# Nanobody variants against a Klebsiella/Raoultella immunity protein

Target, an immunity protein from the Klebsiella/Raoultella group: MSDIELERFKTMLREESIDDLLTALAYKMPLHRLDPLIIRGRTEHITNSELIESFDRLYKAGILMTGENGQVVKGPKWVEPEFVKTEKYFPHPR

Starting nanobody, numbered sequentially along its chain: DVQLQASGGGSVQAGGSLRLSCVASQNLEFVFSVGWYRQVPGSQRERVALIENDGPTYAGSVEGRFTISRDNAKNSIYLQMNNLKPEDSAVYYCRAEFFNVYWGQGTQVTVSS

Structure prediction before any mutation:
Amino acid sequence: MSDIELERFKTMLREESIDDLLTALAYKMPLHRLDPLIIRGRTEHITNSELIESFDRLYKAGILMTGENGQVVKGPKWVEPEFVKTEKYFPHPR
Amino acid sequence: DVQLQASGGGSVQAGGSLRLSCVASQNLEFVFSVGWYRQVPGSQRERVALIENDGPTYAGSVEGRFTISRDNAKNSIYLQMNNLKPEDSAVYYCRAEFFNVYWGQGTQVTVSS
């Protein structure tokens, strides 16, 4: 990643809701990598219980679910978060 | 932009081994997937090996012979290629995916009978 892409990724981690971040990222990378990124990316301290509560909401809503190998996968009601849909942080190269 | 530099290609006799390397200009810690593709002239690039959330997967033609790995401390992706066959001859491209897809410049592998 260029310095600009890294800065935009940090901005994304800082500014988007925890629910939207997990919806966009949790099926794409292992939780042991993702959890520290979200915690370090926020300006306010967030707790493990806040992450657990977000996962619980997303699982109950059918947005995320557990796959055959124990990994997080898209659930049947998964919907792309607006910041991904609009390419807010990572527009295609011109 | 992610910059990927592939190396380690060369000429080898059938049954031989090669280890491909791909060095990224930025920390690979953040990418969603890394992998290796290959292309012979006149054909589409084909997946050889990919590391995703589910771990490594391989094309059937290379399973058991090739091993993909990543070393985030060195910003590197590797492909260990054992028991090489002439049909493995191709240009090999490393690939990283974040929100966009990024490709290395390629490294030629030539396996002679």

All structures and outcomes here came from computation, and no affinity was measured.

## CDR1 and CDR3 near the target's N terminus

The first variant swapped L to F at position 28, N to G at position 100 and Y to G at position 102. Binder L28 had grazed target R33, while N100 and Y102 had hydrogen-bonded to target H92 and E5, respectively. The variant showed poorer predicted binding, so the starting design remained the current lead. It could not be placed reliably on the target. Glycine removes side-chain contacts and loosens loops, but no single swap could be blamed.

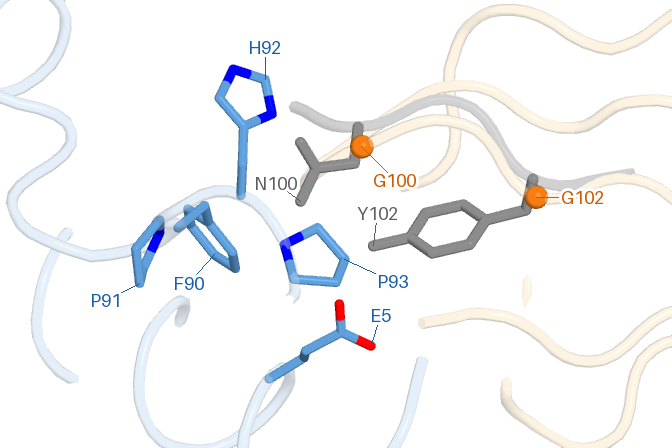
N to G at position 100 and Y to G at position 102, overlaid on the earlier pose, with old side chains gray, new ones orange and target E5 and F90 to P93 blue. Only one of the repeated predictions is pictured each time, with dashes for its possible hydrogen bonds; the text goes by what most predictions agree on, which may be fewer bonds.

Next came Q to T at position 26, F to I at position 30 and F to S at position 98. All three old residues had touched target M1, with binder F30 also reaching target L6, F9 and L37, and binder F98 reaching target F9 and F90. With these swaps, recognition of the target was predicted to improve, and the variant became the current lead. Binder T26 brushed target S2, I30 lay against target E5, L6 and F9, and S98 hydrogen-bonded to target E5. Smaller side chains may have fitted this helix better, though the credit could not be divided.

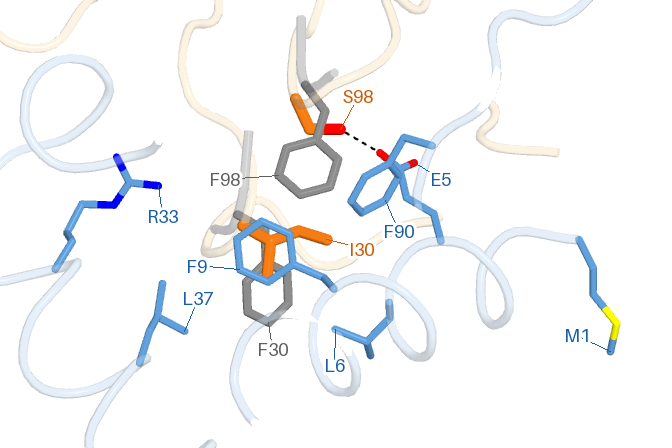
F to I at position 30 and F to S at position 98, with target M1, E5, L6, F9 and F90.

Y to F at position 102 removed the hydroxyl from a residue that had both leaned on target E5 and hydrogen-bonded to it. Modelled engagement with the target intensified, and the swap was kept. The ring still rested on target E5, but its hydrogen bond vanished, as did that of binder S98. The tyrosine's bond was evidently dispensable, although the contacts did not explain the gain.

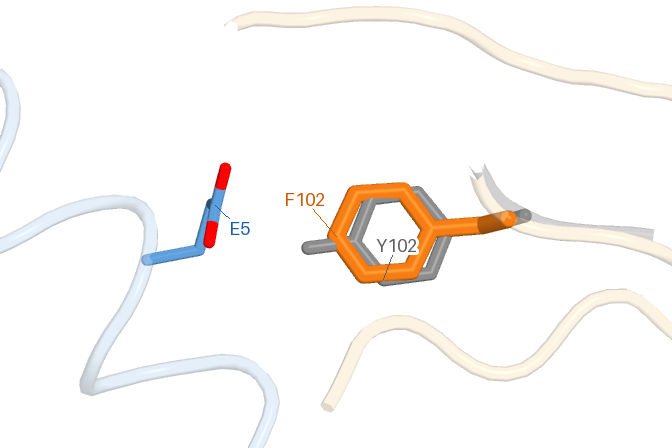
Y to F at position 102, beside target E5.

E to K at position 29 was paired with I to F at position 30. The backbone of binder E29 had hydrogen-bonded to target R33, and I30 had met target E5, L6 and F9. The computed verdict was greatly reduced binding, and both swaps were dropped. No dependable pose emerged. Phenylalanine had been accommodated in the starting design, so a lysine repelled by target R33 was a plausible but unproven cause.

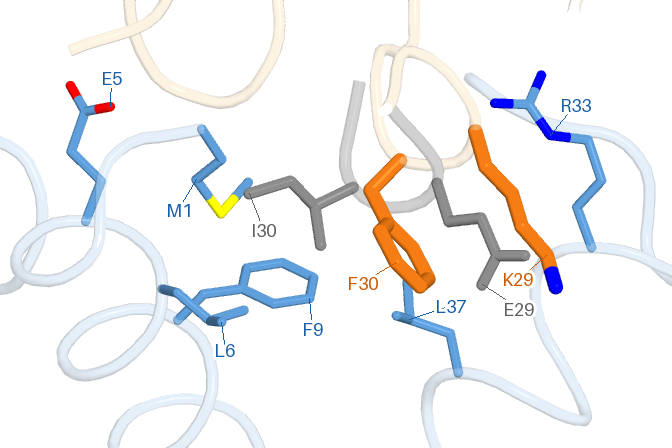
I to F at position 30 and E to K at position 29, with target E5, L6, F9, R33 and L37.

## Around CDR1 and target residues 25 to 33

Another variant combined T to V at position 26, V to I at position 31 and N to L at position 53. Binder T26 had skimmed target S2 and L6, and the V31 backbone had bonded to target R33. Binder N53 had lain along target Y27 to P30, hydrogen-bonding to the Y27 backbone. Following these swaps, the nanobody was predicted to bind far more weakly, and the lead stood. Its placement was uncertain. Leucine cannot supply asparagine's hydrogen bond, though any of the swaps might have contributed.

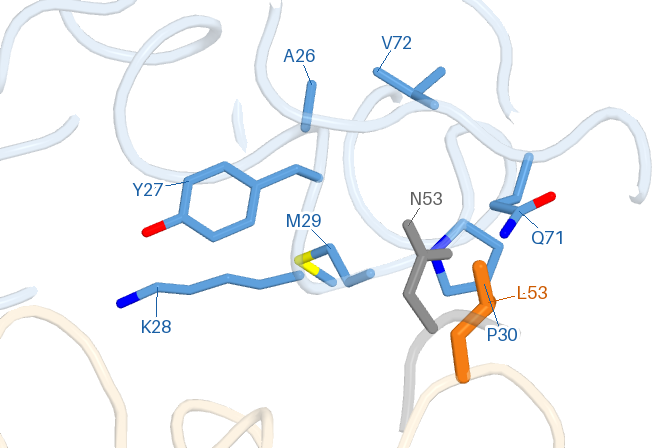
N to L at position 53, with target A26 to P30, Q71 and V72.

V to L at position 31 altered a residue that had bonded to target R33 through its backbone. This variant showed better predicted binding and became the current lead. The backbone bond persisted, binder S98 regained its bond to target E5, and binder F32 and F99 lost touch with target F9. Leucine added no contact itself, so it may have helped by resettling the loops.

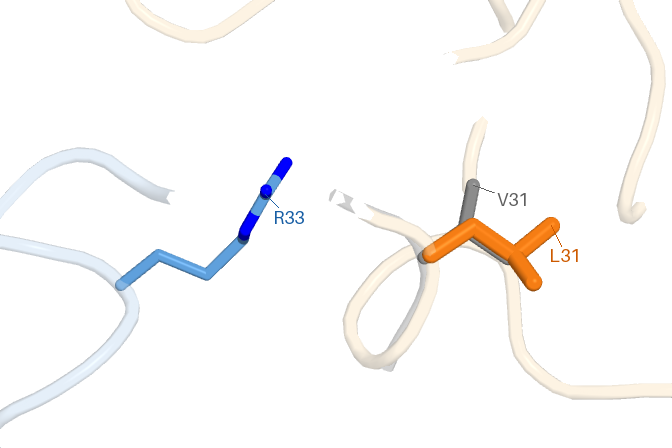
V to L at position 31, beside target R33.

F to L at position 32 replaced a ring that had nestled against target L25, K28 and M29. With this swap, modelled recognition deteriorated sharply, and phenylalanine stayed. No trustworthy complex was found. Leucine is also hydrophobic, so the patch probably needed the ring's broad, flat surface.

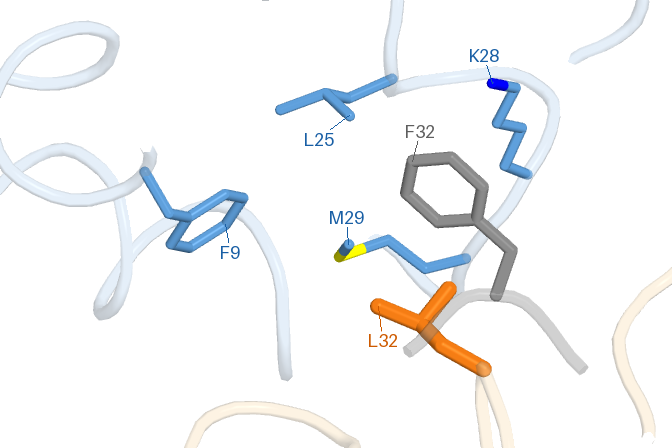
F to L at position 32, with target F9, L25, K28 and M29.

E to Y at position 29 changed a residue that had rested against target R33 and bonded to it through the backbone. Predicted engagement faded severely, and the swap was discarded. The variant had no well-defined pose. Any residue retains a backbone, so glutamate's charge or shape probably mattered near the target's arginine.

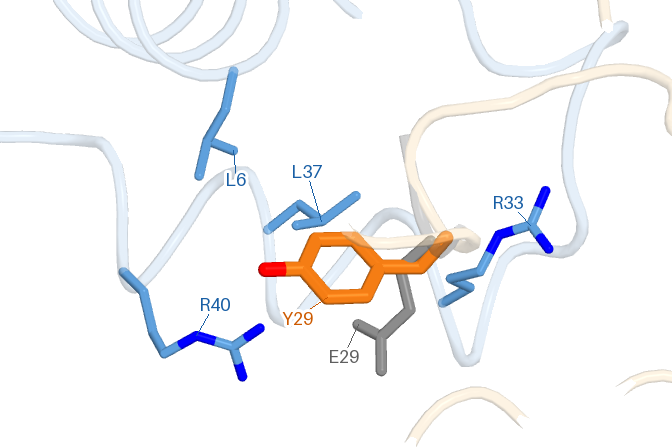
E to Y at position 29, overlaid on the earlier pose, with target L6, R33, L37 and R40.

N to V at position 27 involved a residue that had only grazed target D3. The computed verdict was essentially unchanged binding, so the lead was retained. Valine lightly touched target D3 and L6, while binder L31 lost its backbone bond to target R33. This peripheral position seemed to accept either small side chain.

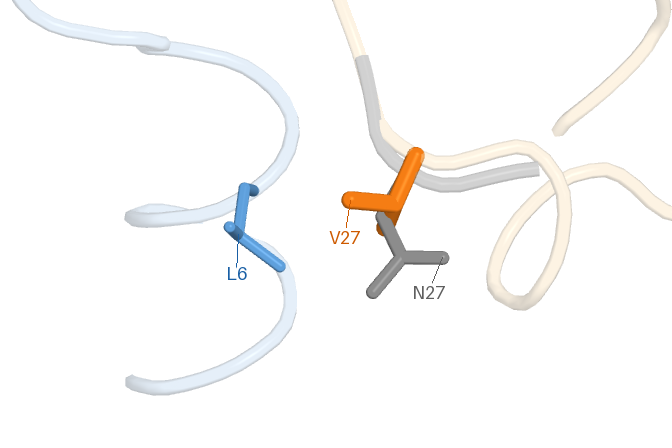
N to V at position 27, beside target L6.

## CDR3 at target E5, F9 and F90

S to Y at position 98 replaced the serine that had hydrogen-bonded to target E5. Following this swap, expected binding was much weaker, and serine stayed. Tyrosine met target F9 instead, and binder V2 left target E5. New backbone bonds joined binder D1 to target E5 and binder N27 to target D3. The ring probably displaced its neighbours, and the new contacts did not compensate.

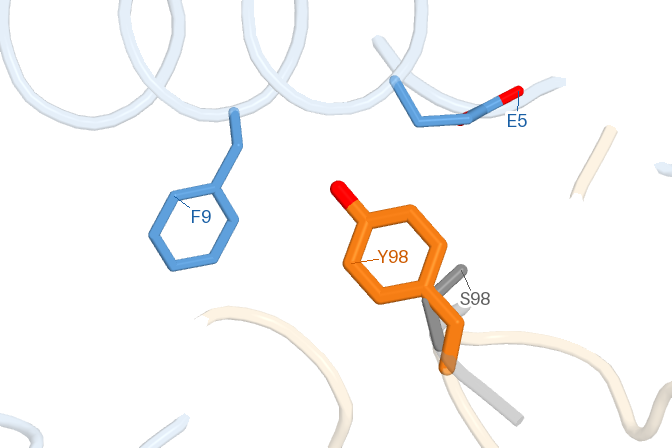
S to Y at position 98, with target E5 and F9.

F to M at position 99 exchanged a ring that had sat among target M12, L25, V84 and F90. The variant showed far poorer predicted binding and was set aside. Methionine kept target V84 and F90 but lost M12 and L25, while binder F32 picked up target F9. A slender, flexible chain apparently could not fill this hydrophobic pocket.

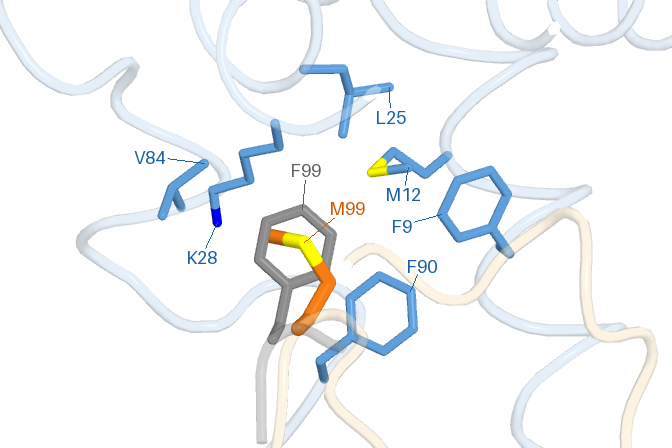
F to M at position 99, with target M12, L25, V84 and F90.

S to E at position 98 again replaced a hydrogen-bond partner of target E5. With glutamate, recognition was predicted to deteriorate greatly, leaving the lead in place. No reliable pose was obtained. Added length and repulsion between neighbouring carboxylates were both plausible reasons.

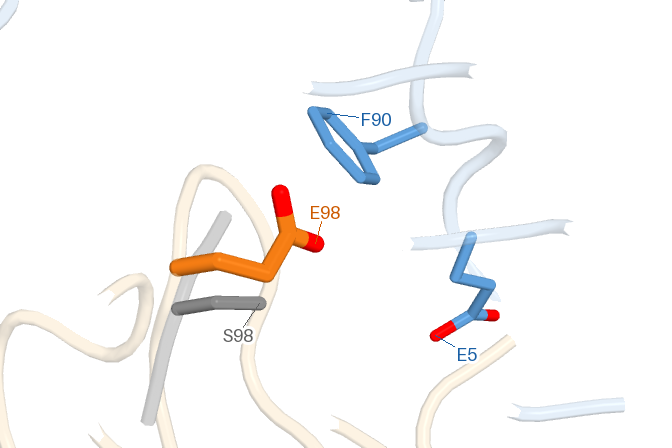
S to E at position 98, with target E5 and F90.

## The CDR1 and CDR2 side of the interface

N to V at position 27 returned, now with G to N at position 55. Binder N27 had brushed target D3, and G55 had made no lasting contact. Modelled engagement intensified, and both swaps entered the current lead. Binder V27 grazed target D3 and L6, while N55 still had no steady partner. Because valine alone had been neutral, the gain pointed to position 55 or the combination, but the contacts did not explain it.

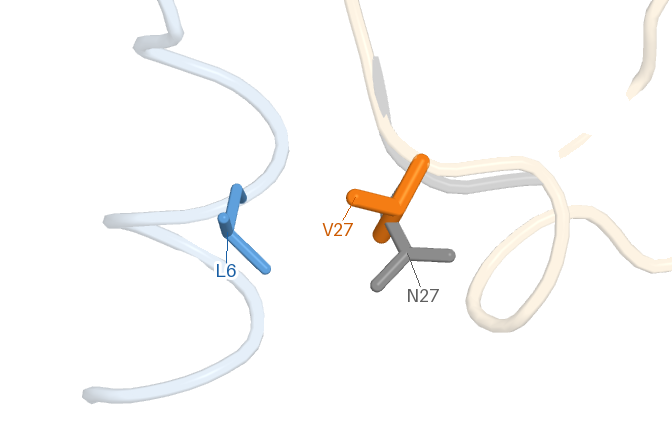
N to V at position 27, shown with target L6.

E to Q at position 29 was tried with S to H at position 98. The old residues had engaged target R33 and E5, respectively. The computed verdict was sharply reduced binding, and neither swap was kept. The complex could not be modelled with confidence. Lost charge at 29 and extra bulk at 98 both fitted earlier results, but could not be separated.

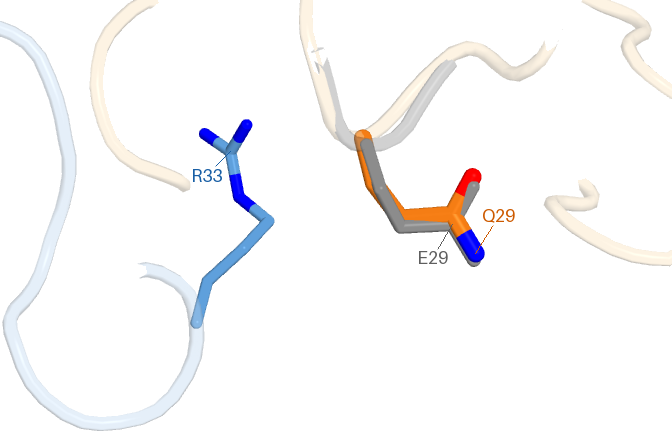
E to Q at position 29, overlaid on the earlier pose beside target R33.

E to Q at position 29 was then paired with D to E at position 54. Binder E29 had lain against target R33, while D54 had touched target P30, hydrogen-bonded to H32 and formed a salt bridge with R33. Following these swaps, predicted binding was far weaker, and the lead held. No convincing pose appeared. Neutralizing one acid and lengthening the other may have upset the arrangement around target R33.

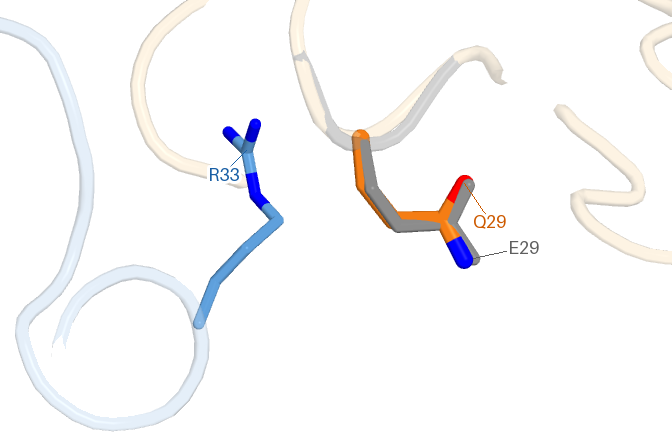
E to Q at position 29, superimposed on the earlier pose with target R33.

T to K at position 26 replaced a residue that by now hydrogen-bonded to target D3. The variant showed much poorer expected binding and was dropped. Its position on the target was unresolved. Lysine might seem suited to an acidic neighbour, but its long chain probably could not reproduce threonine's close fit.

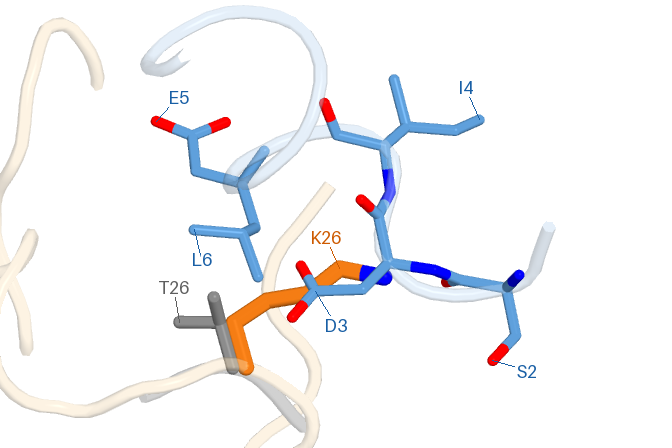
T to K at position 26, overlaid on the earlier pose, with target S2 to L6.

## The hydrophobic contacts

V to W at position 27, I to N at position 30 and F to L at position 99 came together. Binder V27 had skimmed target D3 and L6, I30 had covered target E5, L6 and F9, and F99 had occupied the pocket beside target F90. With these swaps, modelled recognition deteriorated steeply, and none was retained. There was no credible pose. Two hydrophobic contacts were probably weakened at once, and tryptophan's effect remained unknown.

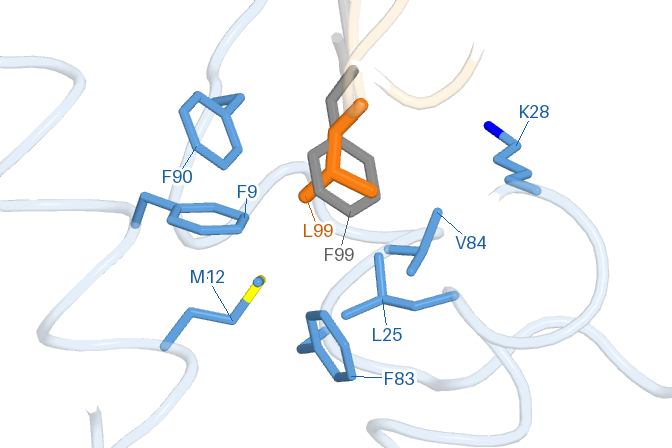
F to L at position 99, with target M12, L25, V84 and F90.

I to V at position 30 trimmed one carbon from the side chain touching target E5, L6 and F9. Predicted engagement faded, so isoleucine stayed. Valine reached only target F9, although binder T26 gained contact with target E5 and binder F32 with target F9. Isoleucine's extra length probably let it span the helix face.

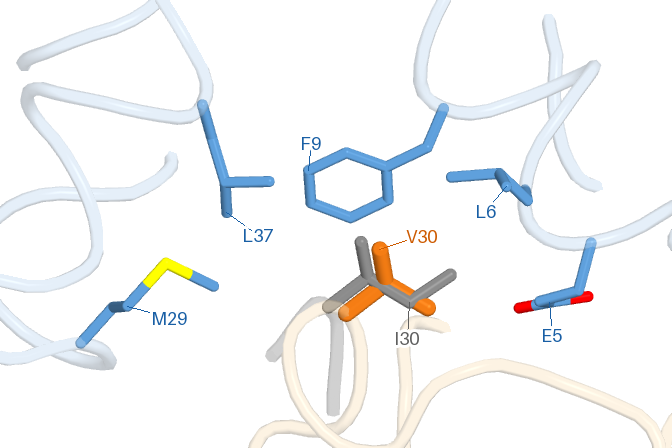
I to V at position 30, with target E5, L6 and F9.

F to Y at position 32, N to G at position 53 and F to I at position 99 formed another variant. Binder F32 had touched target L25, K28 and M29, N53 had touched target M29, and F99 had met target M12, L25, V84 and F90. The computed verdict was greatly reduced binding, and the lead was unchanged. No dependable complex resulted. The outcome fitted the earlier sensitivity of both phenylalanines, without isolating any swap.

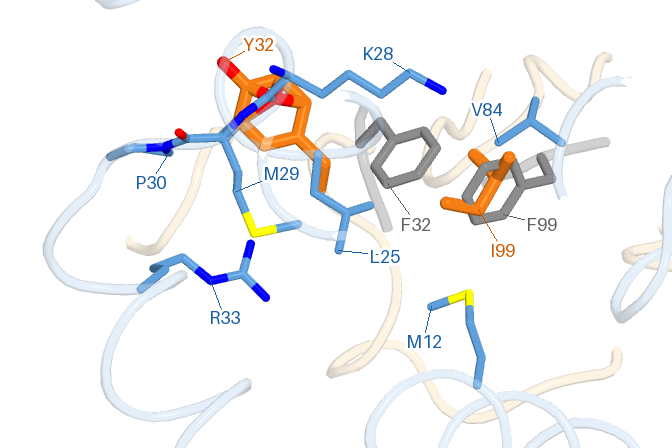
F to I at position 99 and F to Y at position 32, with target M12, L25, K28, M29 and V84.

## What this target wants

The best design overall carried T26, V27, I30, L31, N55, S98 and F102. It had a confidently modelled interface and far better predicted binding than the start.

Its sequence: DVQLQASGGGSVQAGGSLRLSCVASTVLEILFSVGWYRQVPGSQRERVALIENDNPTYAGSVEGRFTISRDNAKNSIYLQMNNLKPEDSAVYYCRAESFNVFWGQGTQVTVSS

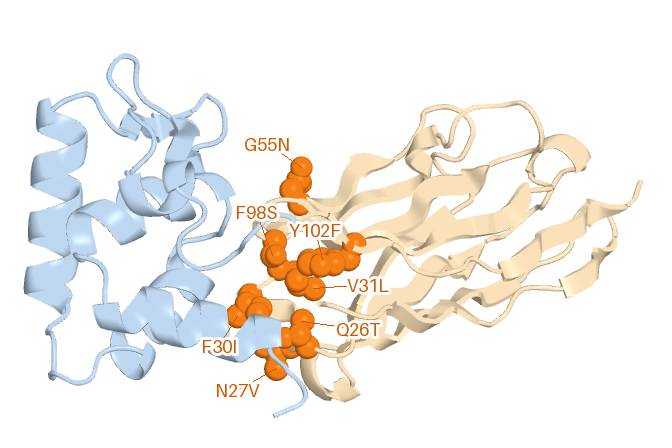
The whole final complex, with the target pale blue, the binder pale orange and side chains that differ from the start as orange spheres.

The predictions favored three hydrophobic anchors on the binder: F32 against target L25, K28 and M29, F99 among target M12, L25, V84 and F90, and I30 across target E5, L6 and F9. Around target R33, they favored keeping binder E29 and D54, with leucine at 31, although D54 was never changed alone.

Near the target's N terminus, they favored short hydroxyl-bearing residues, with binder T26 bonding to target D3 and S98 to target E5, alongside a plain phenyl ring at 102. Binder N53 and N100 added contacts with target M29 and the target's C-terminal loop, respectively, but neither was tested individually.

The changes to avoid, on these predictions, were replacing the ring at 32 or 99, shortening I30, giving up E29, putting lysine at 26, and placing a bulky or acidic side chain at 98.